The starting design is a 67-residue minibinder that sits against a bacterial cupin type-2 domain-containing protein, pairing one of its strands with a strand of the target. All structures and binding effects here are computed, not measured.

Target: MKSLVNGSLEGYQIKIAKFKDEFIWHTHEKEDEFFLVISGRVDLHVKQNGKVEVFTLNDGEGLVVPQGIEHMPVSKGISNVLLFEPATTLNTGNVINEMTVEEIEKI

Starting design: QPSPRLRLLYFALPIAEEIAADDPDVSVSVRKLPDGGLKVLFRVRSKDRAKRRAVARLFERLLEARL

Folding the sequences together gives this model.
């Protein structure tokens, strides 16, 4: 997954990310995150109170995921997704692993 | 004491509502959570993929304009 930063407001940034296959379940404890599908399809699995709801997002559709809500984006093909979130947000959220990107390319 | 965090609803929700007001194919659904957070779902009902992508690009441009 590659993320590019385009602009910022009060610590929030517009990031463009490419998604393919499953990402991981993760949580952003301190910030909301907006997913907007630019092209493709993302099934955004959202877990709250032990229950999973799946939001299928096609071109032009989006979802605000509130802080503290565990979620996992799943894309079967390549999807381009706009993410609007704080600059300090890790792509893996509260999980640190080999997928974690700690330094973000800014354009 | 930390400053109040900027909530996405001040940008994403007004933009989503603005687009939906001008386009009958676009809808916004809001679910309020107990902690005051909002789940905001932005939908496009058109089957025209070019239209759907244009809506996404408009949203992006409106976000950029507020930065």
């Amino acid at each position: 997954m590659k993320s590019l930063v385009n602009g910022s407001l009060e610590g929030y940034q517009i990031k463009i990310a490419k998604f393919k296959d499953e990402f991981i379940w993760h949580t952003h404890e301190k910030e909301d995150e907006f997913f907007l599908v630019i092209s493709g399809r993302v099934d955004l699995h959202v877990k709250q109170n032990g229950k999973v709801e799946v939001f299928t997002l096609n071109d032009g559709e989006g979802l605000v995921v509130p802080q503290g809500i565990e979620h996992m984006p799943v894309s079967k093909g390549i999807s381009n997704v706009l993410l609007f979130e704080p600059a300090t947000t890790l792509n893996t959220g509260n999980v640190i692993n080999e997928m974690t990107v700690e330094e973000i390319e800014k354009i | 004491q930390p400053s109040p965090r900027l909530r996405l609803l001040y940008f994403a929700l007004p933009i989503a509502e603005e687009i939906a007001a001008d386009d009958p194919d676009v809808s916004v659904s809001v679910r309020k959570l107990p902690d005051g957070g909002l789940k905001v779902l932005f939908r496009v009902r058109s089957k025209d993929r070019a239209k759907r992508r244009a809506v996404a690009r408009l949203f992006e441009r409106l976000l950029e304009a507020r930065l």

In the binder's second strand, V40 and F42 form backbone hydrogen bonds with target V64 and G62. The two helices cover a hydrophobic surface that includes target I14, F34, L36 and F84, while binder R43, R49, R52 and R53 form salt bridges around target D59 and E61.

The first design carries E60F, in the second helix, and is predicted to destabilize binding. Glutamate rests on target L82; phenylalanine keeps that contact and reaches target I14, which binder E64 loses. This exchange does not clearly explain the decline.

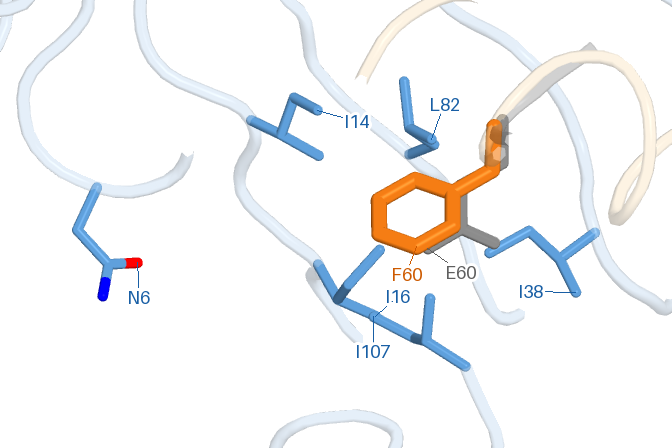
E60F near target I14 and L82, with the old side chain gray, the new one orange and target residues blue. In every panel, a dashed line is a polar contact in that particular model; the discussion ignores those that don't recur across predictions.

The R31I variant is predicted to bind less strongly than the parent, still the starting design. In the first strand, R31 forms a salt bridge with target E53. Isoleucine cannot, which may account for the loss, although the variant has no reliable pose to inspect.

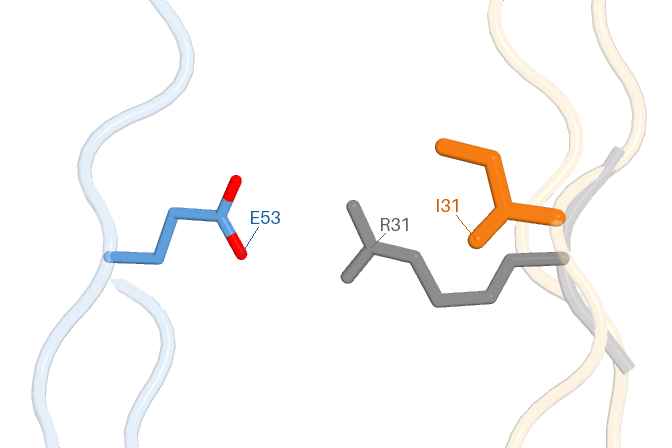
R31I beside target E53.

Against the target, A12W is predicted to perform worse than the parent. The alanine, in the first helix, lies against target F34. The new complex is uncertain, but tryptophan plausibly overfills a space suited to a methyl group.

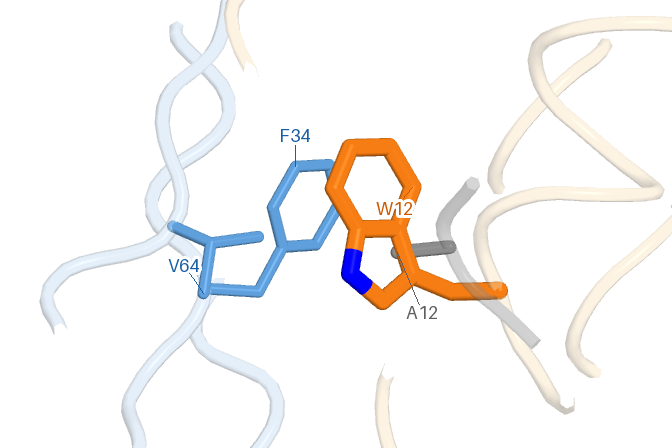
A12W with target F34 and V64.

Together, F42T and A56M make for a far worse predicted binder, with no dependable placement. In the parent, F42 lies across target L36 and G60 to G62, and A56 meets target I38 from the second helix. Losing the ring or crowding the helix could each be responsible.

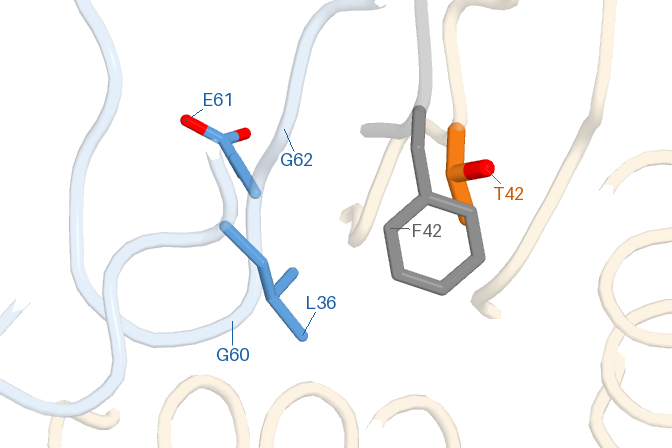
F42T laid onto the parent's pose, with target L36, G60, E61 and G62.

With V44R, modelled target engagement is greatly reduced. V44, in the pairing strand, fits against target G60 and E61 and makes a backbone hydrogen bond to the latter. The arginine cannot be placed with confidence; despite the acidic neighborhood, it may be too long for this spot.

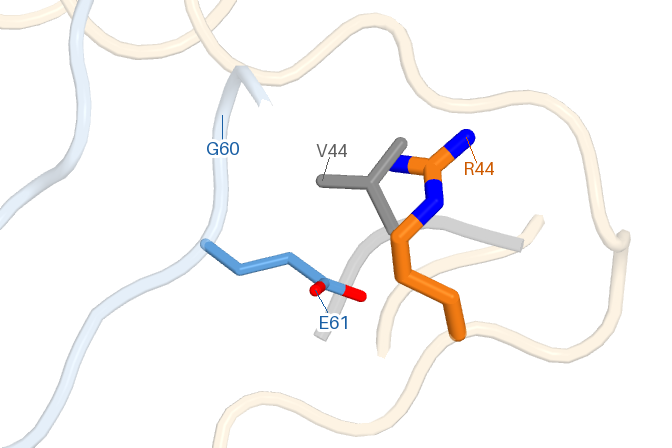
V44R laid onto the parent's pose, with target G60 and E61.

The next mutation is K39F, and the computed verdict is strongly stabilizing for binding. Lysine, in the pairing strand, hydrogen-bonds to target Q48 and leans on F55. Phenylalanine gives up that bond but settles among target V46, Q48, F55, L63, P66 and I69. This mostly nonpolar pocket likely suits a ring better than a charged amine. The design becomes the parent.

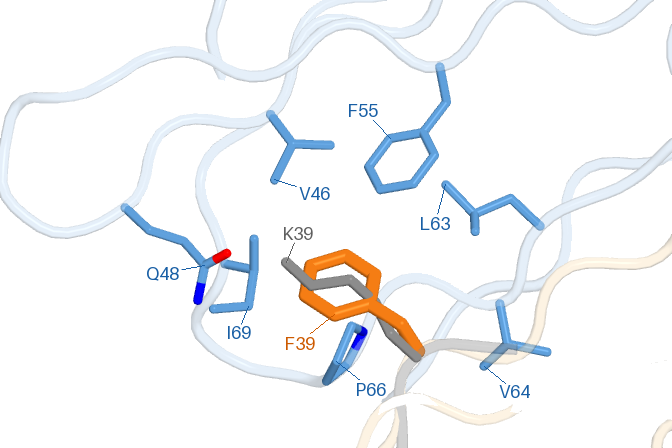
K39F among target V46, Q48, F55, L63, P66 and I69.

The design with R43H and E60N is expected to bind less strongly than this new parent. R43 offers a salt bridge to target E61 and a hydrogen bond to the target T56 backbone, whereas histidine only hydrogen-bonds to E61. N60 still rests on target L82. The contacts point toward the lost arginine, but neither mutation is tested alone.

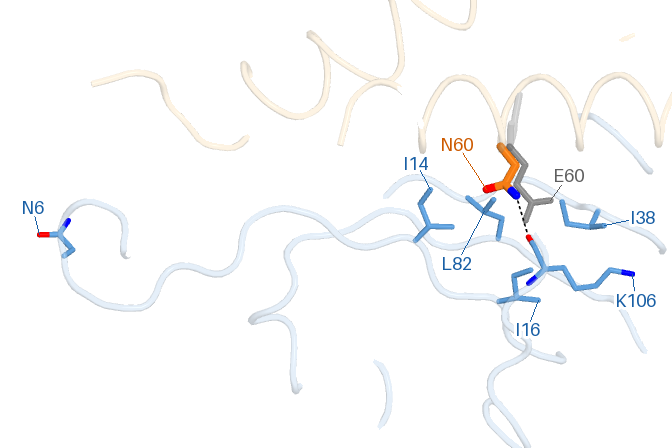
E60N near target N6, I14, I38 and L82.

L41F with E64Q is expected to perform on par with the parent. The larger ring in the pairing strand adds target F55 to an existing contact with target L63, and Q64, in the second helix, sits more firmly on target I14. Binder R31 also reaches target F55, while binder A12 leaves target F34. The added packing brings no evident benefit, and the parent stays.

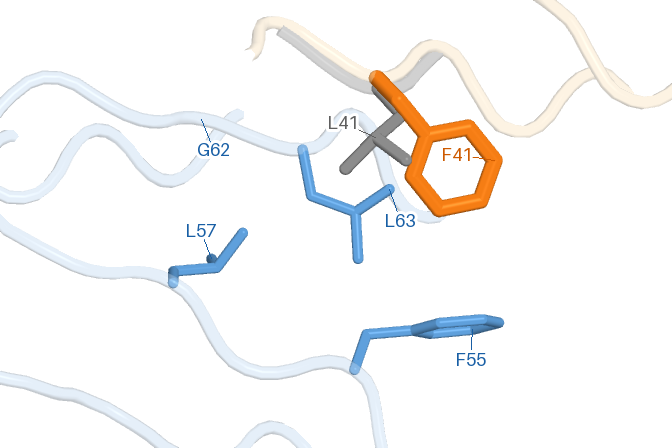
L41F with target F55, L57, G62 and L63.

A56G makes for an essentially unchanged binder in the prediction and is not kept. Alanine presses on target I38, while glycine only grazes target L36, I38 and G60. Binder F42 loses target L36, and contacts shift near the binder's C-terminus. The methyl group appears dispensable.

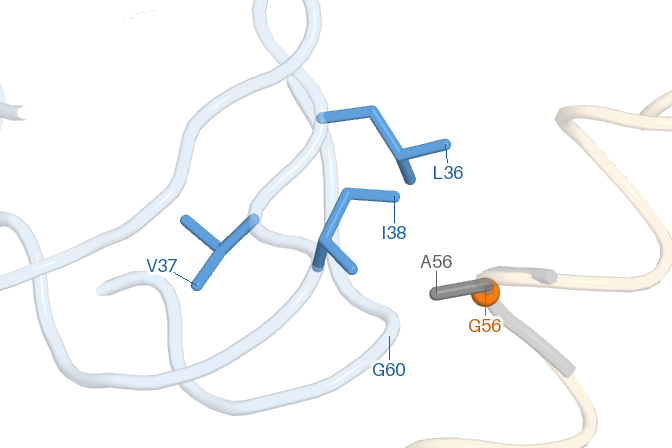
A56G near target L36, I38 and G60.

With L6N and L8V, predicted engagement improves. Binder position 6, in a loop, has no lasting target contact before or after. In the first helix, valine retains leucine's contacts with target Y12, D32, E33 and F84 and trades V64 for F34. The shorter branched side chain may fit better, though the credit cannot be divided. Both mutations enter the parent.

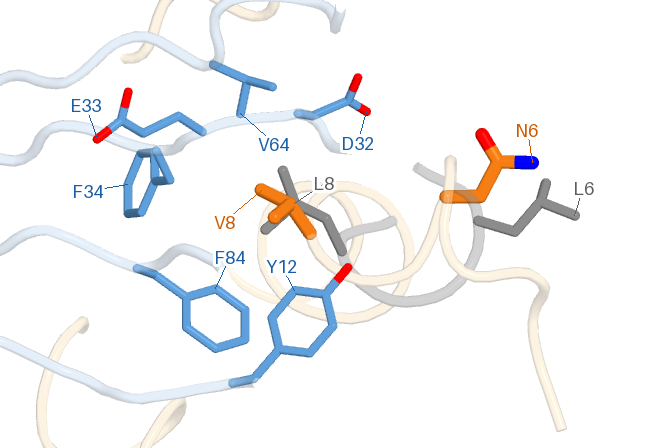
L8V and L6N, with target Y12, D32, E33, F34, V64 and F84.

For R5E with V8A, the computed verdict is neutral. Loop residue R5 only brushes target Q67; glutamate lies closer against it, and binder positions 5, 8 and 9 gain backbone hydrogen bonds to target D32. Alanine, however, loses target Y12, F34 and F84. Gains and losses may cancel, and neither mutation is retained.

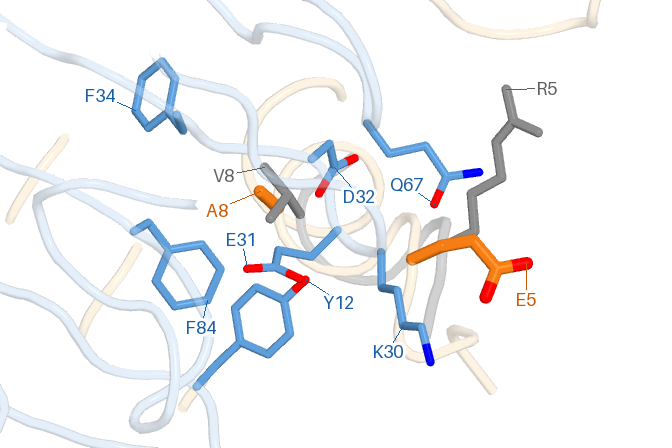
V8A and R5E, with target Y12, D32, F34, Q67 and F84.

The R49K variant is predicted to bind about as strongly as the parent, which keeps arginine. The salt bridge from the second helix to target D59 fades to a glancing contact. Binder R52 and R53 also engage D59, perhaps making this bridge redundant.

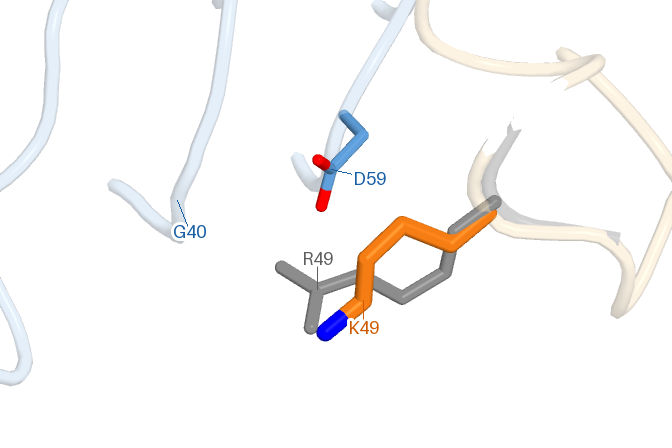
R49K near target G40 and D59.

R5K is predicted to perform about as well as the parent and is set aside. Arginine skims target Q67, and lysine skims both D32 and Q67, while binder R53 picks up target S39. Neither basic side chain at position 5 seems to contribute much.

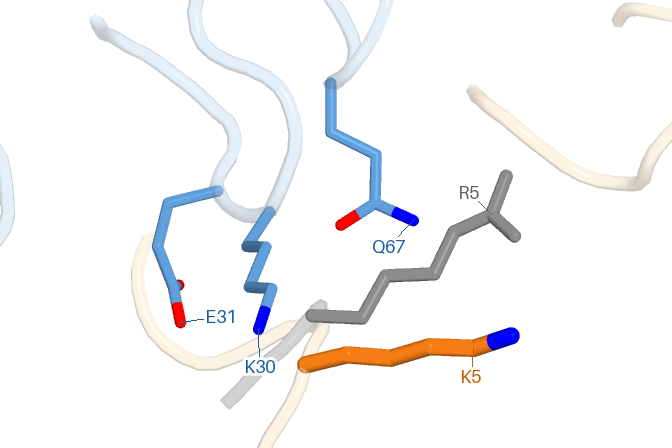
R5K near target K30, E31 and Q67.

S29E leaves predicted binding about where it was. Neither serine nor glutamate holds a contact with the target from this first-strand position, which likely explains the indifference to charge. The parent is unchanged.

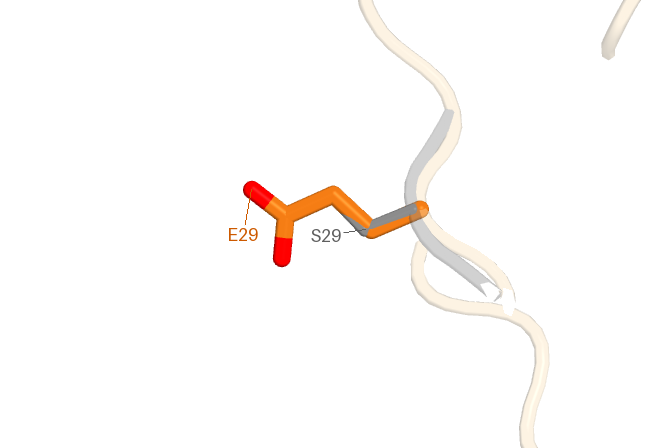
S29E, with no target residue close enough to be drawn.

With R7V and E60R, modelled engagement is comparable to the parent's, and neither is carried forward. In the first helix, valine keeps arginine's contact with target Y12 but loses its salt bridge to target E10. R60 stays on target L82 and adds I16. Unless the two effects offset each other, neither original charge is essential.

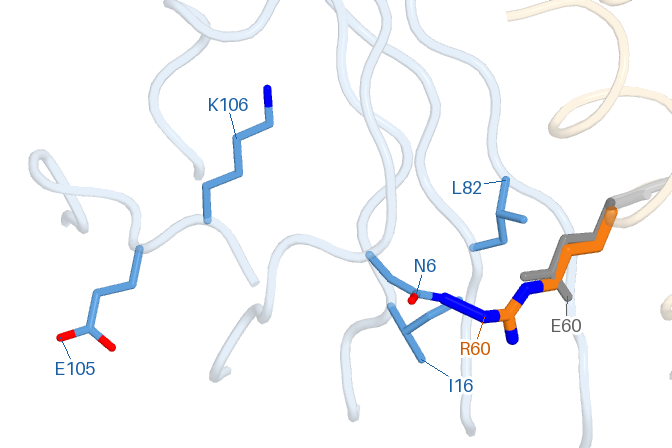
E60R near target N6, I16 and L82.

The L9A mutation is computed to be stabilizing for binding. Leucine, near the start of the first helix, makes only marginal contact with target D32. With alanine, binder positions 7, 8 and 9 all form backbone hydrogen bonds to D32, although binder F42 loses target L36. The smaller side chain may let the helix settle against that aspartate while binder V8 keeps its hydrophobic contacts. The mutation is kept.

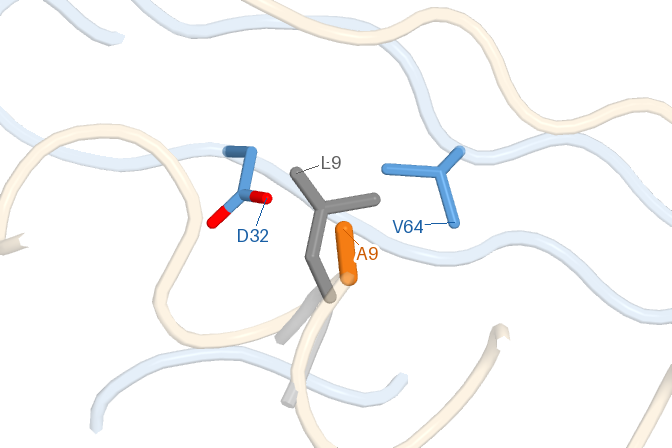
L9A with target D32 and V64.

The best design of the series carries L6N, L8V, L9A and K39F. It ranks far above the start in predicted binding, and its interface is modelled with confidence.

Final design: QPSPRNRVAYFALPIAEEIAADDPDVSVSVRKLPDGGLFVLFRVRSKDRAKRRAVARLFERLLEARL

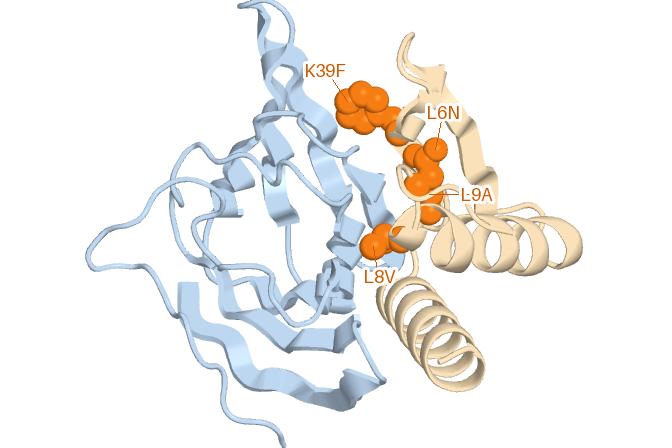
The final complex, with the target pale blue, the binder pale orange and the side chains that differ from the start as orange spheres.

Against this target, the predictions favor a binder strand paired with target G62 and V64, carrying an aromatic side chain at position 39 for the pocket around target V46, F55 and P66. In the first helix, they favor a compact hydrophobic residue at 8, seen as valine alongside L6N, and alanine at 9, with the nearby backbone bonding to target D32. They also favor keeping arginine at 31 for target E53 and, on the less certain evidence of paired mutations, phenylalanine at 42, arginine at 43 for target E61 and a small residue at 56.

The substitutions to avoid, by these predictions, are tryptophan at binder position 12, arginine in place of valine at 44 and phenylalanine at 60. Binder positions 5, 29 and 49 tolerate the changes tried, and extra hydrophobic contact at 41 and 64 brings no clear predicted gain.